# Side-chain preferences of a minibinder against the lipoprotein LolB

The target is the outer-membrane lipoprotein LolB from Burkholderiales: MRRLALWALALLMAGCASPPPAPSSGWAGKLGYQVEASAERRAQAGSALFELQGGPERGQIQLNSPLGTALAHAAWGTDGVWLDDGQGRRRFAHLDELAQALGDALQGPALPLTALFDWLEGRPQAEHPHQAGPDGFEQLGWKVQRQEQTLTLSRPAQGGQGAIRLRILLTPAP

The starting design is a helical minibinder of 70 residues: SFDLPDRKLSDAELLAEFQRVYEEMASTATDEDFDEVFRYLRSQGSAAARRLLRRLKEYRETNKKLFGQQ

Here is the predicted structure of the unmutated complex.
């Protein structure tokens, strides 16, 4: 539903009077993934809307279906790492476990959360080595390419999992 | 193709059906699949159907960028 009158009257704040104010930095957009079939698993594909805020030390992510239905909400920081995906609230010891659980919520691959903040900026994560390439770089087993509003991540088949392609289309902040 | 009920749906029924439809339309939906769904949503006449129609039209365009729509 278009709420043009409400949005026109949303002089209320910088556009977010009803929901809590967004953090000062963040990313929003759409993501799509394809995972090739392997001996153990069928090919998978899917998409979601996302909002990502903060950074690798403290942050949050909201995942919605393209129709706007909440799929998952997660947050991490010094006070813990947790996920709410409609199956109850779960806590994790490490961000990597959360990344896997978010992938499961999308019925897709683990999302590379820690490095994603740097990769969205178009740069490799400083804590790990990388190899430059003509259209981007390779890091942590991923080929990373950023062109304007698109981030493309790919990973070859390995460990019984088929090759992965993840594409992120960034949208301007509201 | 999507086994959508041949009747008017409540808002709750419509949202539930279209959760399933969205999953089926992921990377494999054709223009014909989208046209079928658009016709169905237009026939429903409700505000919820109009919202879903708008969101699915946006999704169709995004899907082309994400997957190279056929």
């Amino acid at each position: 539903m278009r709420r043009l009158a409400l949005w026109a009257l949303a002089l209320l704040m910088a556009g977010c009077a009803s929901p809590p104010p967004a953090p000062s930095s963040g990313w929003a957009g759409k993501l799509g993934y394809q995972v090739e079939a392997s001996a153990e698993r069928r090919a998978q594909a899917g998409s979601a809307l996302f909002e990502l805020q903060g950074g690798p030390e403290r942050g949050q992510i909201q995942l919605n279906s393209p129709l706007g239905t909440a799929l998952a909400h997660a947050a991490w920081g010094t006070d813990g790492v947790w996920l709410d995906d409609g199956q109850g609230r779960r806590r994790f010891a490490h961000l990597d476990e959360l990344a896997q659980a978010l992938g499961d919520a999308l019925q897709g691959p683990a999302l590379p959360l820690t490095a994603l903040f740097d990769w969205l900026e178009g740069r490799p994560q400083a804590e790990h080595p990388h190899q430059a390439g003509p259209d981007g770089f390779e890091q942590l087993g991923w080929k990373v390419q950023r062109q304007e509003q698109t981030l493309t991540l790919s990973r070859p088949a390995q460990g019984g999992q088929g090759a992965i392609r993840l594409r992120i289309l960034l949208t301007p902040a509201p | 193709s999507f086994d959508l009920p041949d009747r008017k749906l409540s808002d709750a029924e419509l949202l539930a059906e279209f959760q399933r439809v969205y999953e089926e339309m992921a990377s494999t939906a054709t223009d014909e699949d989208f046209d079928e769904v658009f016709r169905y949503l237009r026939s429903q006449g409700s505000a919820a159907a109009r919202r879903l129609l708008r969101r699915l039209k946006e999704y169709r365009e995004t899907n082309k960028k994400l997957f190279g729509q056929q």

The site combines a strand surface, including target Lys30 to Gln34, Ala45 to Ser47, Arg167 and Leu169, with a loop bearing target Ser65, Pro66, Leu67 and Thr69. Binder helices 1 and 3 meet the loop, and the end of helix 3 lies across the strands. All structures and outcomes here come from computed assessments of the interface, not from measurements.

## 1. Ala47Leu + Arg54Ile

The opening pair, Ala47Leu + Arg54Ile, leaves predicted binding about the same, so the start remains the running best. Both positions lie in binder helix 3, and neither holds a lasting contact before or after the swaps. The added hydrophobic surface apparently has nothing to bury itself against.

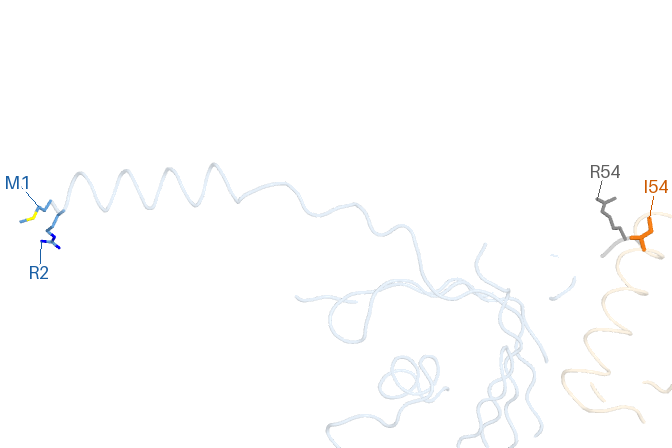
Arg54Ile is shown with target Met1 and Arg2, with the old side chain gray, the new one orange and target residues blue. Each close-up shows one of several predicted models, with close polar atoms joined by dashes; some don't hold up in repeat predictions, and the text doesn't count them.

## 2. Ala47Phe + Arg51Phe

Ala47Phe + Arg51Phe has a neutral predicted effect and is not kept. Neither original helix 3 residue steadily engages the target. The variant cannot be placed with confidence, so whether the aromatic rings find partners is unknown.

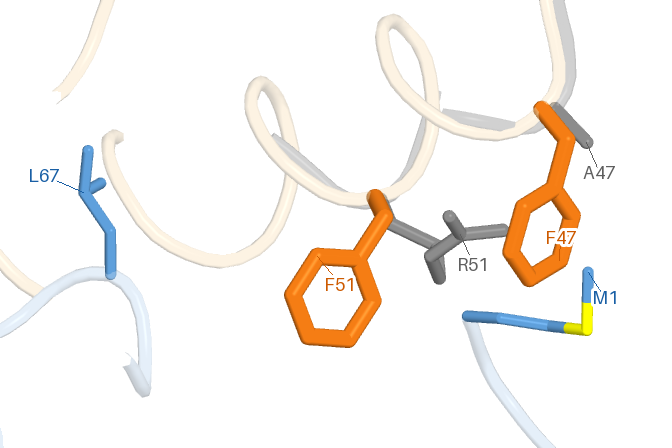
Ala47Phe + Arg51Phe is laid onto the earlier design's pose, with target Met1 and Leu67.

## 3. Gln19Asn + Tyr22Arg

In helix 1, Gln19Asn + Tyr22Arg is predicted to impair binding and is dropped. Binder Gln19 only grazes the target loop, whereas Tyr22 rests against target Ser65, Pro66 and Leu67 and hydrogen-bonds to the backbone of target Ser47. A charged arginine may suit this largely nonpolar patch poorly, but the new arrangement is uncertain and the swaps cannot be separated.

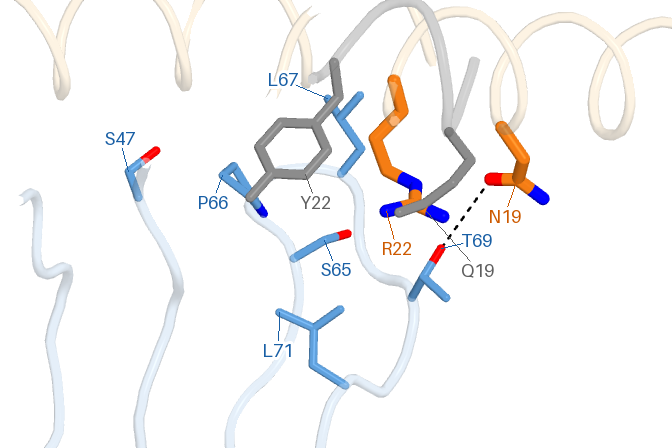
Gln19Asn + Tyr22Arg is shown with target Ser47, Ser65, Pro66, Leu67 and Thr69.

## 4. Leu52Ala

With Leu52Ala, predicted affinity falls, and the leucine stays. In the running best, this helix 3 side chain lies against target Leu67. No reliable pose emerges for the variant, but alanine's methyl group is probably too short to preserve that hydrophobic contact.

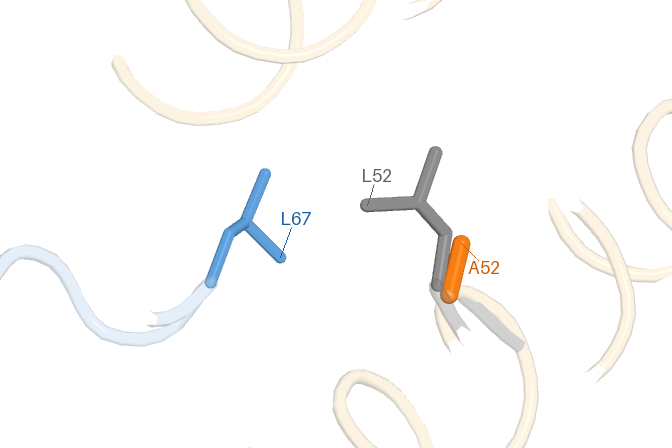
Leu52Ala is overlaid on the earlier pose, with target Leu67.

## 5. Arg51Phe + Leu66Tyr

Arg51Phe + Leu66Tyr is expected to hurt and is set aside. Binder Leu66, near the end of helix 3, nestles among target Leu31, Gly32, Arg167 and Leu169. Since Arg51Phe is part of a neutral pair in round 2, suspicion falls on the tyrosine, which may be too bulky or polar here. Its actual placement is unresolved.

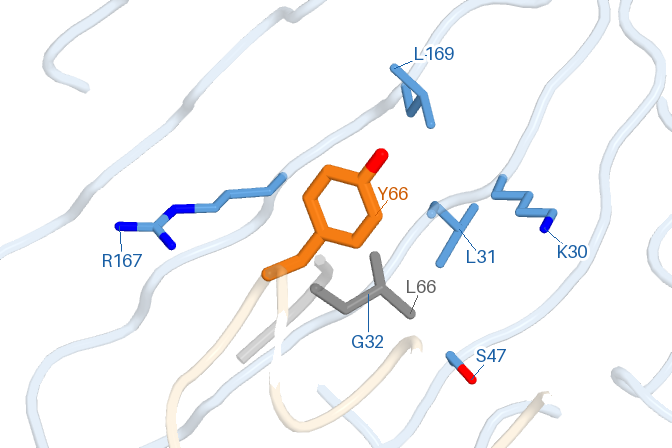
Leu66Tyr is shown with target Leu31, Gly32, Arg167 and Leu169.

## 6. Phe67Tyr

Phe67Tyr makes little difference to predicted binding, and the running best stands. Binder Phe67 covers target Gly32, Gln34, Gly46 and Ser47, where the glycines leave backbone open to a flat ring. Tyrosine retains such a ring, which could explain the tolerance, although its contacts cannot be assigned reliably.

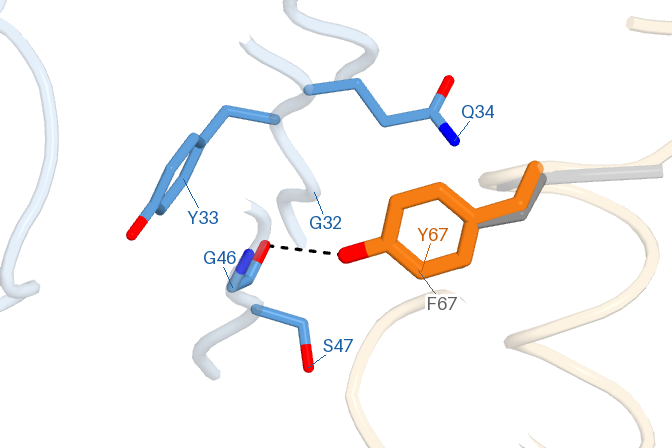
Phe67Tyr appears with target Gly32, Tyr33, Gln34, Gly46 and Ser47.

## 7. Arg51Tyr + Arg54Tyr + Leu66Gln

The variant Arg51Tyr + Arg54Tyr + Leu66Gln is less likely to bind, by the model, and is discarded. Of the replaced residues, only binder Leu66 has steady target contacts. Polar glutamine is plausibly a poor partner for target Leu31 and Leu169, though the pose is uncertain and the tyrosines may contribute.

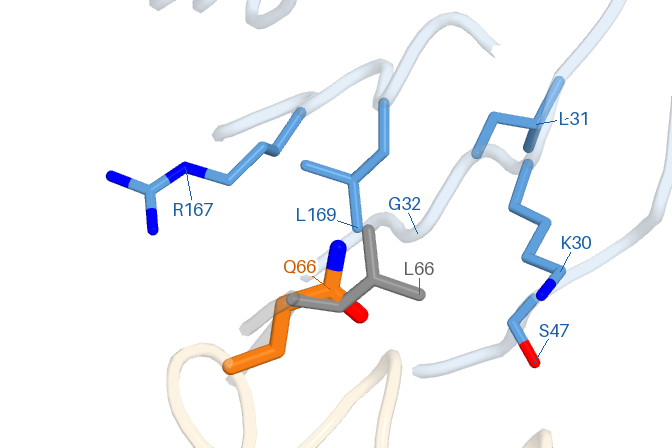
Leu66Gln is laid onto the earlier pose, with target Leu31, Gly32, Arg167 and Leu169.

## 8. Arg55Tyr

The predicted effect of Arg55Tyr is negative, so it is not adopted. From helix 3, binder Arg55 both leans on target Leu67 and hydrogen-bonds to its backbone. A rigid ring may be unable to follow the path of that long, flexible side chain, though there is no dependable structure to confirm this.

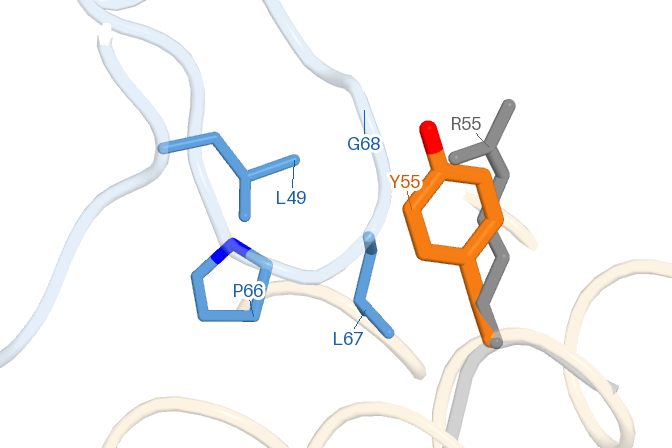
Arg55Tyr is overlaid on the earlier pose, with target Leu49, Pro66, Leu67 and Gly68.

## 9. Phe18Asp + Thr62Ile + Phe67Tyr

Predicted affinity falls with Phe18Asp + Thr62Ile + Phe67Tyr, leaving the start as the running best. Phe67Tyr is neutral alone, which points toward the other swaps. Isoleucine lacks the hydroxyl of binder Thr62, which hydrogen-bonds to target Lys30, and aspartate introduces charge where binder Phe18 brushes target Leu67. Either could be costly, and the uncertain pose cannot distinguish them.

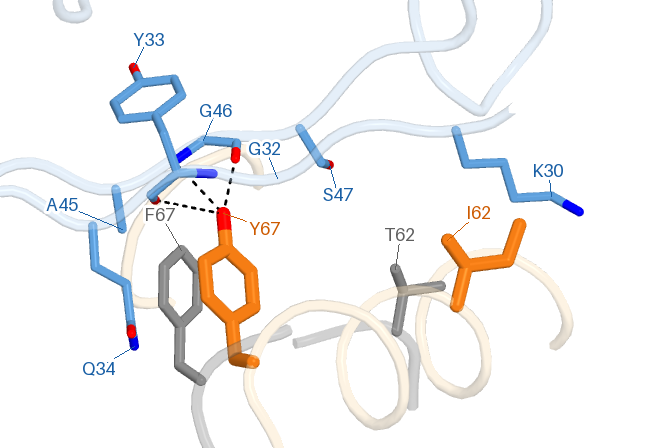
Thr62Ile and Phe67Tyr are shown with target Lys30, Gly32, Gln34 and Ser47.

## 10. Gln19Glu

Gln19Glu is predicted to improve binding greatly and becomes the running best. Where glutamine only skims the target loop, binder Glu19 hydrogen-bonds to target Ser65 and Thr69 and settles against target Leu67. The side chains are nearly the same size, so the gain probably reflects chemistry: a carboxylate is a strong acceptor for serine and threonine hydroxyls. The gain comes despite binder Tyr22 losing its bond to the backbone of target Ser47.

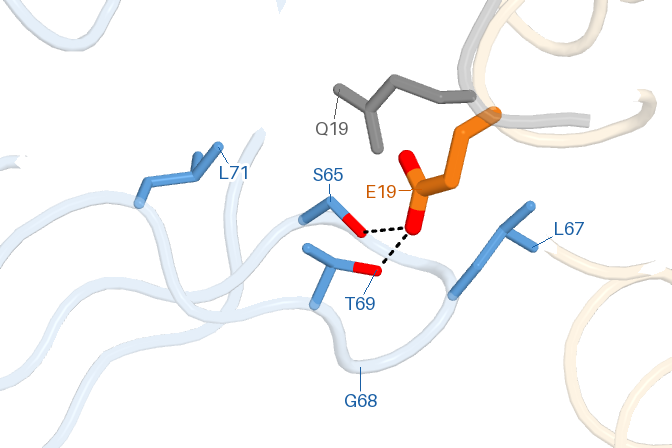
Gln19Glu is shown with target Ser65, Leu67, Gly68, Thr69 and Leu71.

## 11. Leu52Ile + Leu66His

Added to the Glu19 design, Leu52Ile + Leu66His is expected to hurt severely and is rejected. Both swaps alter hydrophobic contacts. Isoleucine branches closer to the backbone and may meet target Leu67 less well, while histidine brings a polar ring to the position facing target Leu31 and Leu169. Neither is isolated or confidently placed, but every variant replacing binder Leu66 has fared worse.

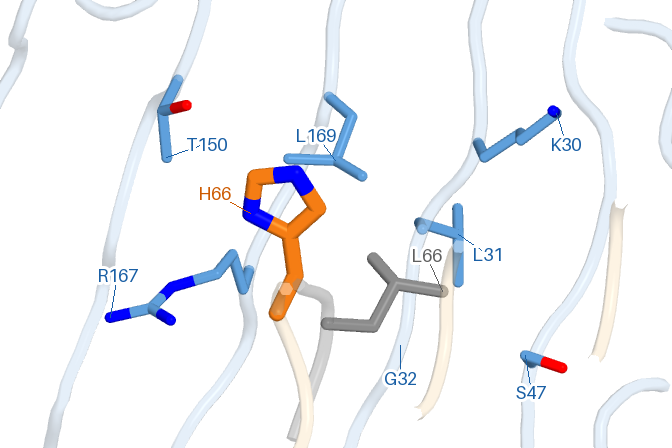
Leu66His is laid onto the earlier pose, with target Leu31, Gly32, Arg167 and Leu169.

## 12. Tyr22Val + Ala26Gly + Gln69Pro

Predicted affinity rises with Tyr22Val + Ala26Gly + Gln69Pro, and all three swaps are carried forward. Binder Val22 maintains the contacts with target Pro66 and Leu67, suggesting that a small nonpolar group suffices. In the binder's loops, Gly26 now grazes target Ala45, and Pro69 grazes target Arg165 and Arg167.

Elsewhere, binder Leu15 comes against target Leu67, and binder Ser27 meets and hydrogen-bonds to target Gln34, while binder Phe67 loses a contact with target Tyr33. The benefit may therefore be partly indirect, and no single swap can be credited.

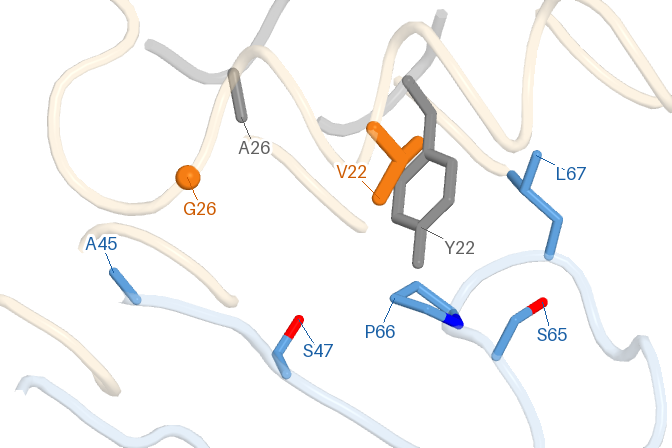
Tyr22Val and Ala26Gly appear with target Ala45, Ser47, Ser65, Pro66 and Leu67.

## 13. Phe18Leu + Ser27Ile + Pro69Glu

Phe18Leu + Ser27Ile + Pro69Glu leaves predicted affinity essentially level and is not retained. Binder Ile27 gives up serine's hydrogen bond but lies against target Ala45 as well as Gln34, while binder positions 18 and 69 remain marginal. Binder Phe67 gains contact with target Ser47. In exchange, binder Val22 parts from target Pro66, binder Leu56 from target Leu67, and the binder Gly68 backbone from target Arg165. These changes may roughly cancel.

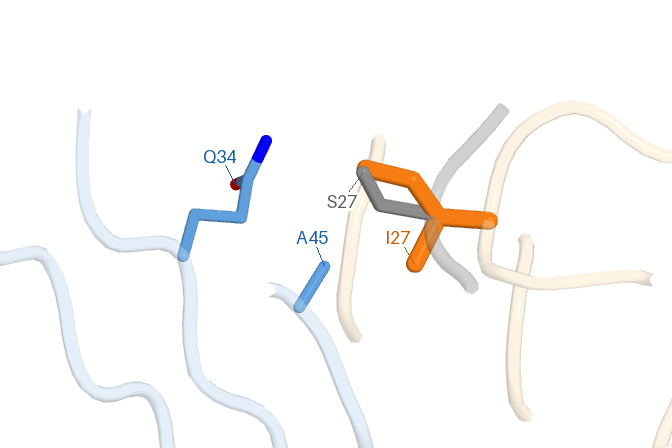
Ser27Ile is shown with target Gln34 and Ala45.

## 14. Arg55Lys + Leu56Phe

The predicted effect of Arg55Lys + Leu56Phe is positive, giving a new running best. Binder Lys55 preserves arginine's packing against target Leu67 and the hydrogen bond to its backbone, and binder Phe56 touches that same residue, as leucine does. The contact pattern thus does not explain the gain. The larger ring may cover target Leu67 more fully, while lysine, unlike the tyrosine of round 8, remains flexible and positively charged.

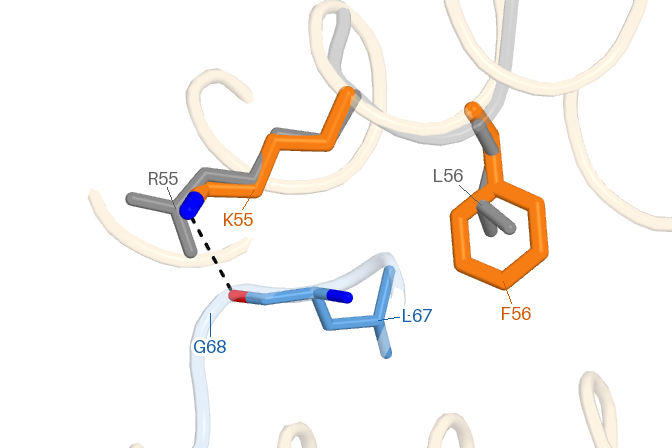
Arg55Lys + Leu56Phe is shown with target Leu67 and Gly68.

## 15. Tyr59Glu + Gln70Asp

With Tyr59Glu + Gln70Asp, the design is far less likely to bind, by the model, and neither swap is kept. Binder Tyr59, in helix 3, hydrogen-bonds to target Ser47 and rests on target Pro66. Glu59 loses that bond, touches target Pro66 and Leu67, and forms a salt bridge with target Lys30. The binder's terminal Asp70 pairs with target Arg165 and Arg167, where glutamine makes only glancing contact.

The whole binder also shifts. Its Ser27 and Thr28 find new partners, but its Glu19 loses hold of target Ser65, Leu67 and Thr69. The new salt bridges apparently cannot repay the loss of the arrangement gained in round 10.

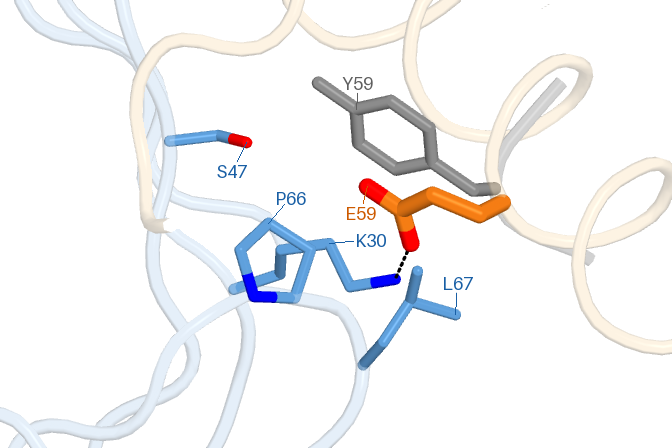
Tyr59Glu appears with target Lys30, Ser47, Pro66 and Leu67.

## 16. Phe18Met + Asn63His

Phe18Met + Asn63His is expected to help and joins the running best. Binder Met18, like phenylalanine, only brushes target Leu67, and position 63 in helix 3 has no stable contact in either form, so direct contacts do not account for the result. Binder Tyr59 and Phe67 both gain packing against target Ser47, which may reflect a subtle reseating. Hydrogen bonds are lost between binder Lys55 and the target Leu67 backbone, and between the binder Gly68 backbone and target Arg165.

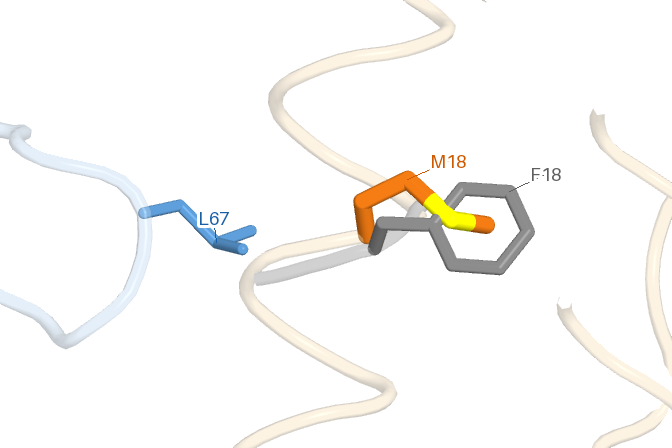
Phe18Met is shown with target Leu67.

## The resulting design and what LolB asks of a binder

The overall best design carries Phe18Met + Gln19Glu + Tyr22Val + Ala26Gly + Arg55Lys + Leu56Phe + Asn63His + Gln69Pro. It is predicted to bind far better than the start, and its interface is modelled with confidence.

Its sequence is: SFDLPDRKLSDAELLAEMERVVEEMGSTATDEDFDEVFRYLRSQGSAAARRLLRKFKEYRETHKKLFGPQ

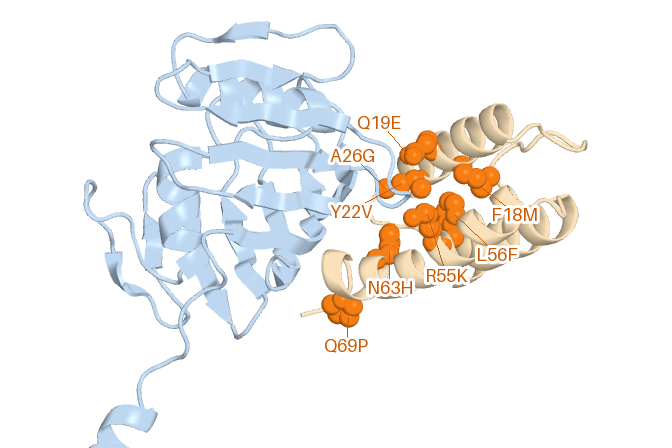
The final complex shows the target in pale blue and the binder in pale orange, with side chains that differ from the start as orange spheres.

At the target loop, the predictions favor a glutamate at binder position 19 to accept hydrogen bonds from target Ser65 and Thr69. They also favor surrounding target Leu67 with nonpolar surface, supplied by binder Val22, Leu52, Phe56 and the flexible stem of Lys55.

On the strands, the favored design keeps binder Leu66 against target Leu31, Gly32 and Leu169, and an aromatic ring at binder position 67 over target Gly32, Gln34 and Ser47. Hydroxyl-bearing binder residues Ser27, Tyr59 and Thr62 hydrogen-bond to target Gln34, Ser47 and Lys30, respectively, although none is tested alone and a variant with Ile27 is tolerated. The backbones of binder Lys65 and Gly68 hold target Arg167.

The predictions disfavor shrinking binder Leu52 to alanine or putting tyrosine at position 55. On the weaker evidence of combined swaps, they also disfavor arginine at 22 and polar or bulky replacements for Leu66. Hydrophobic groups at binder positions 47, 51 and 54 bring no predicted benefit, and new salt bridges appear a poor trade when they come with a shift that pulls Glu19 off the target loop.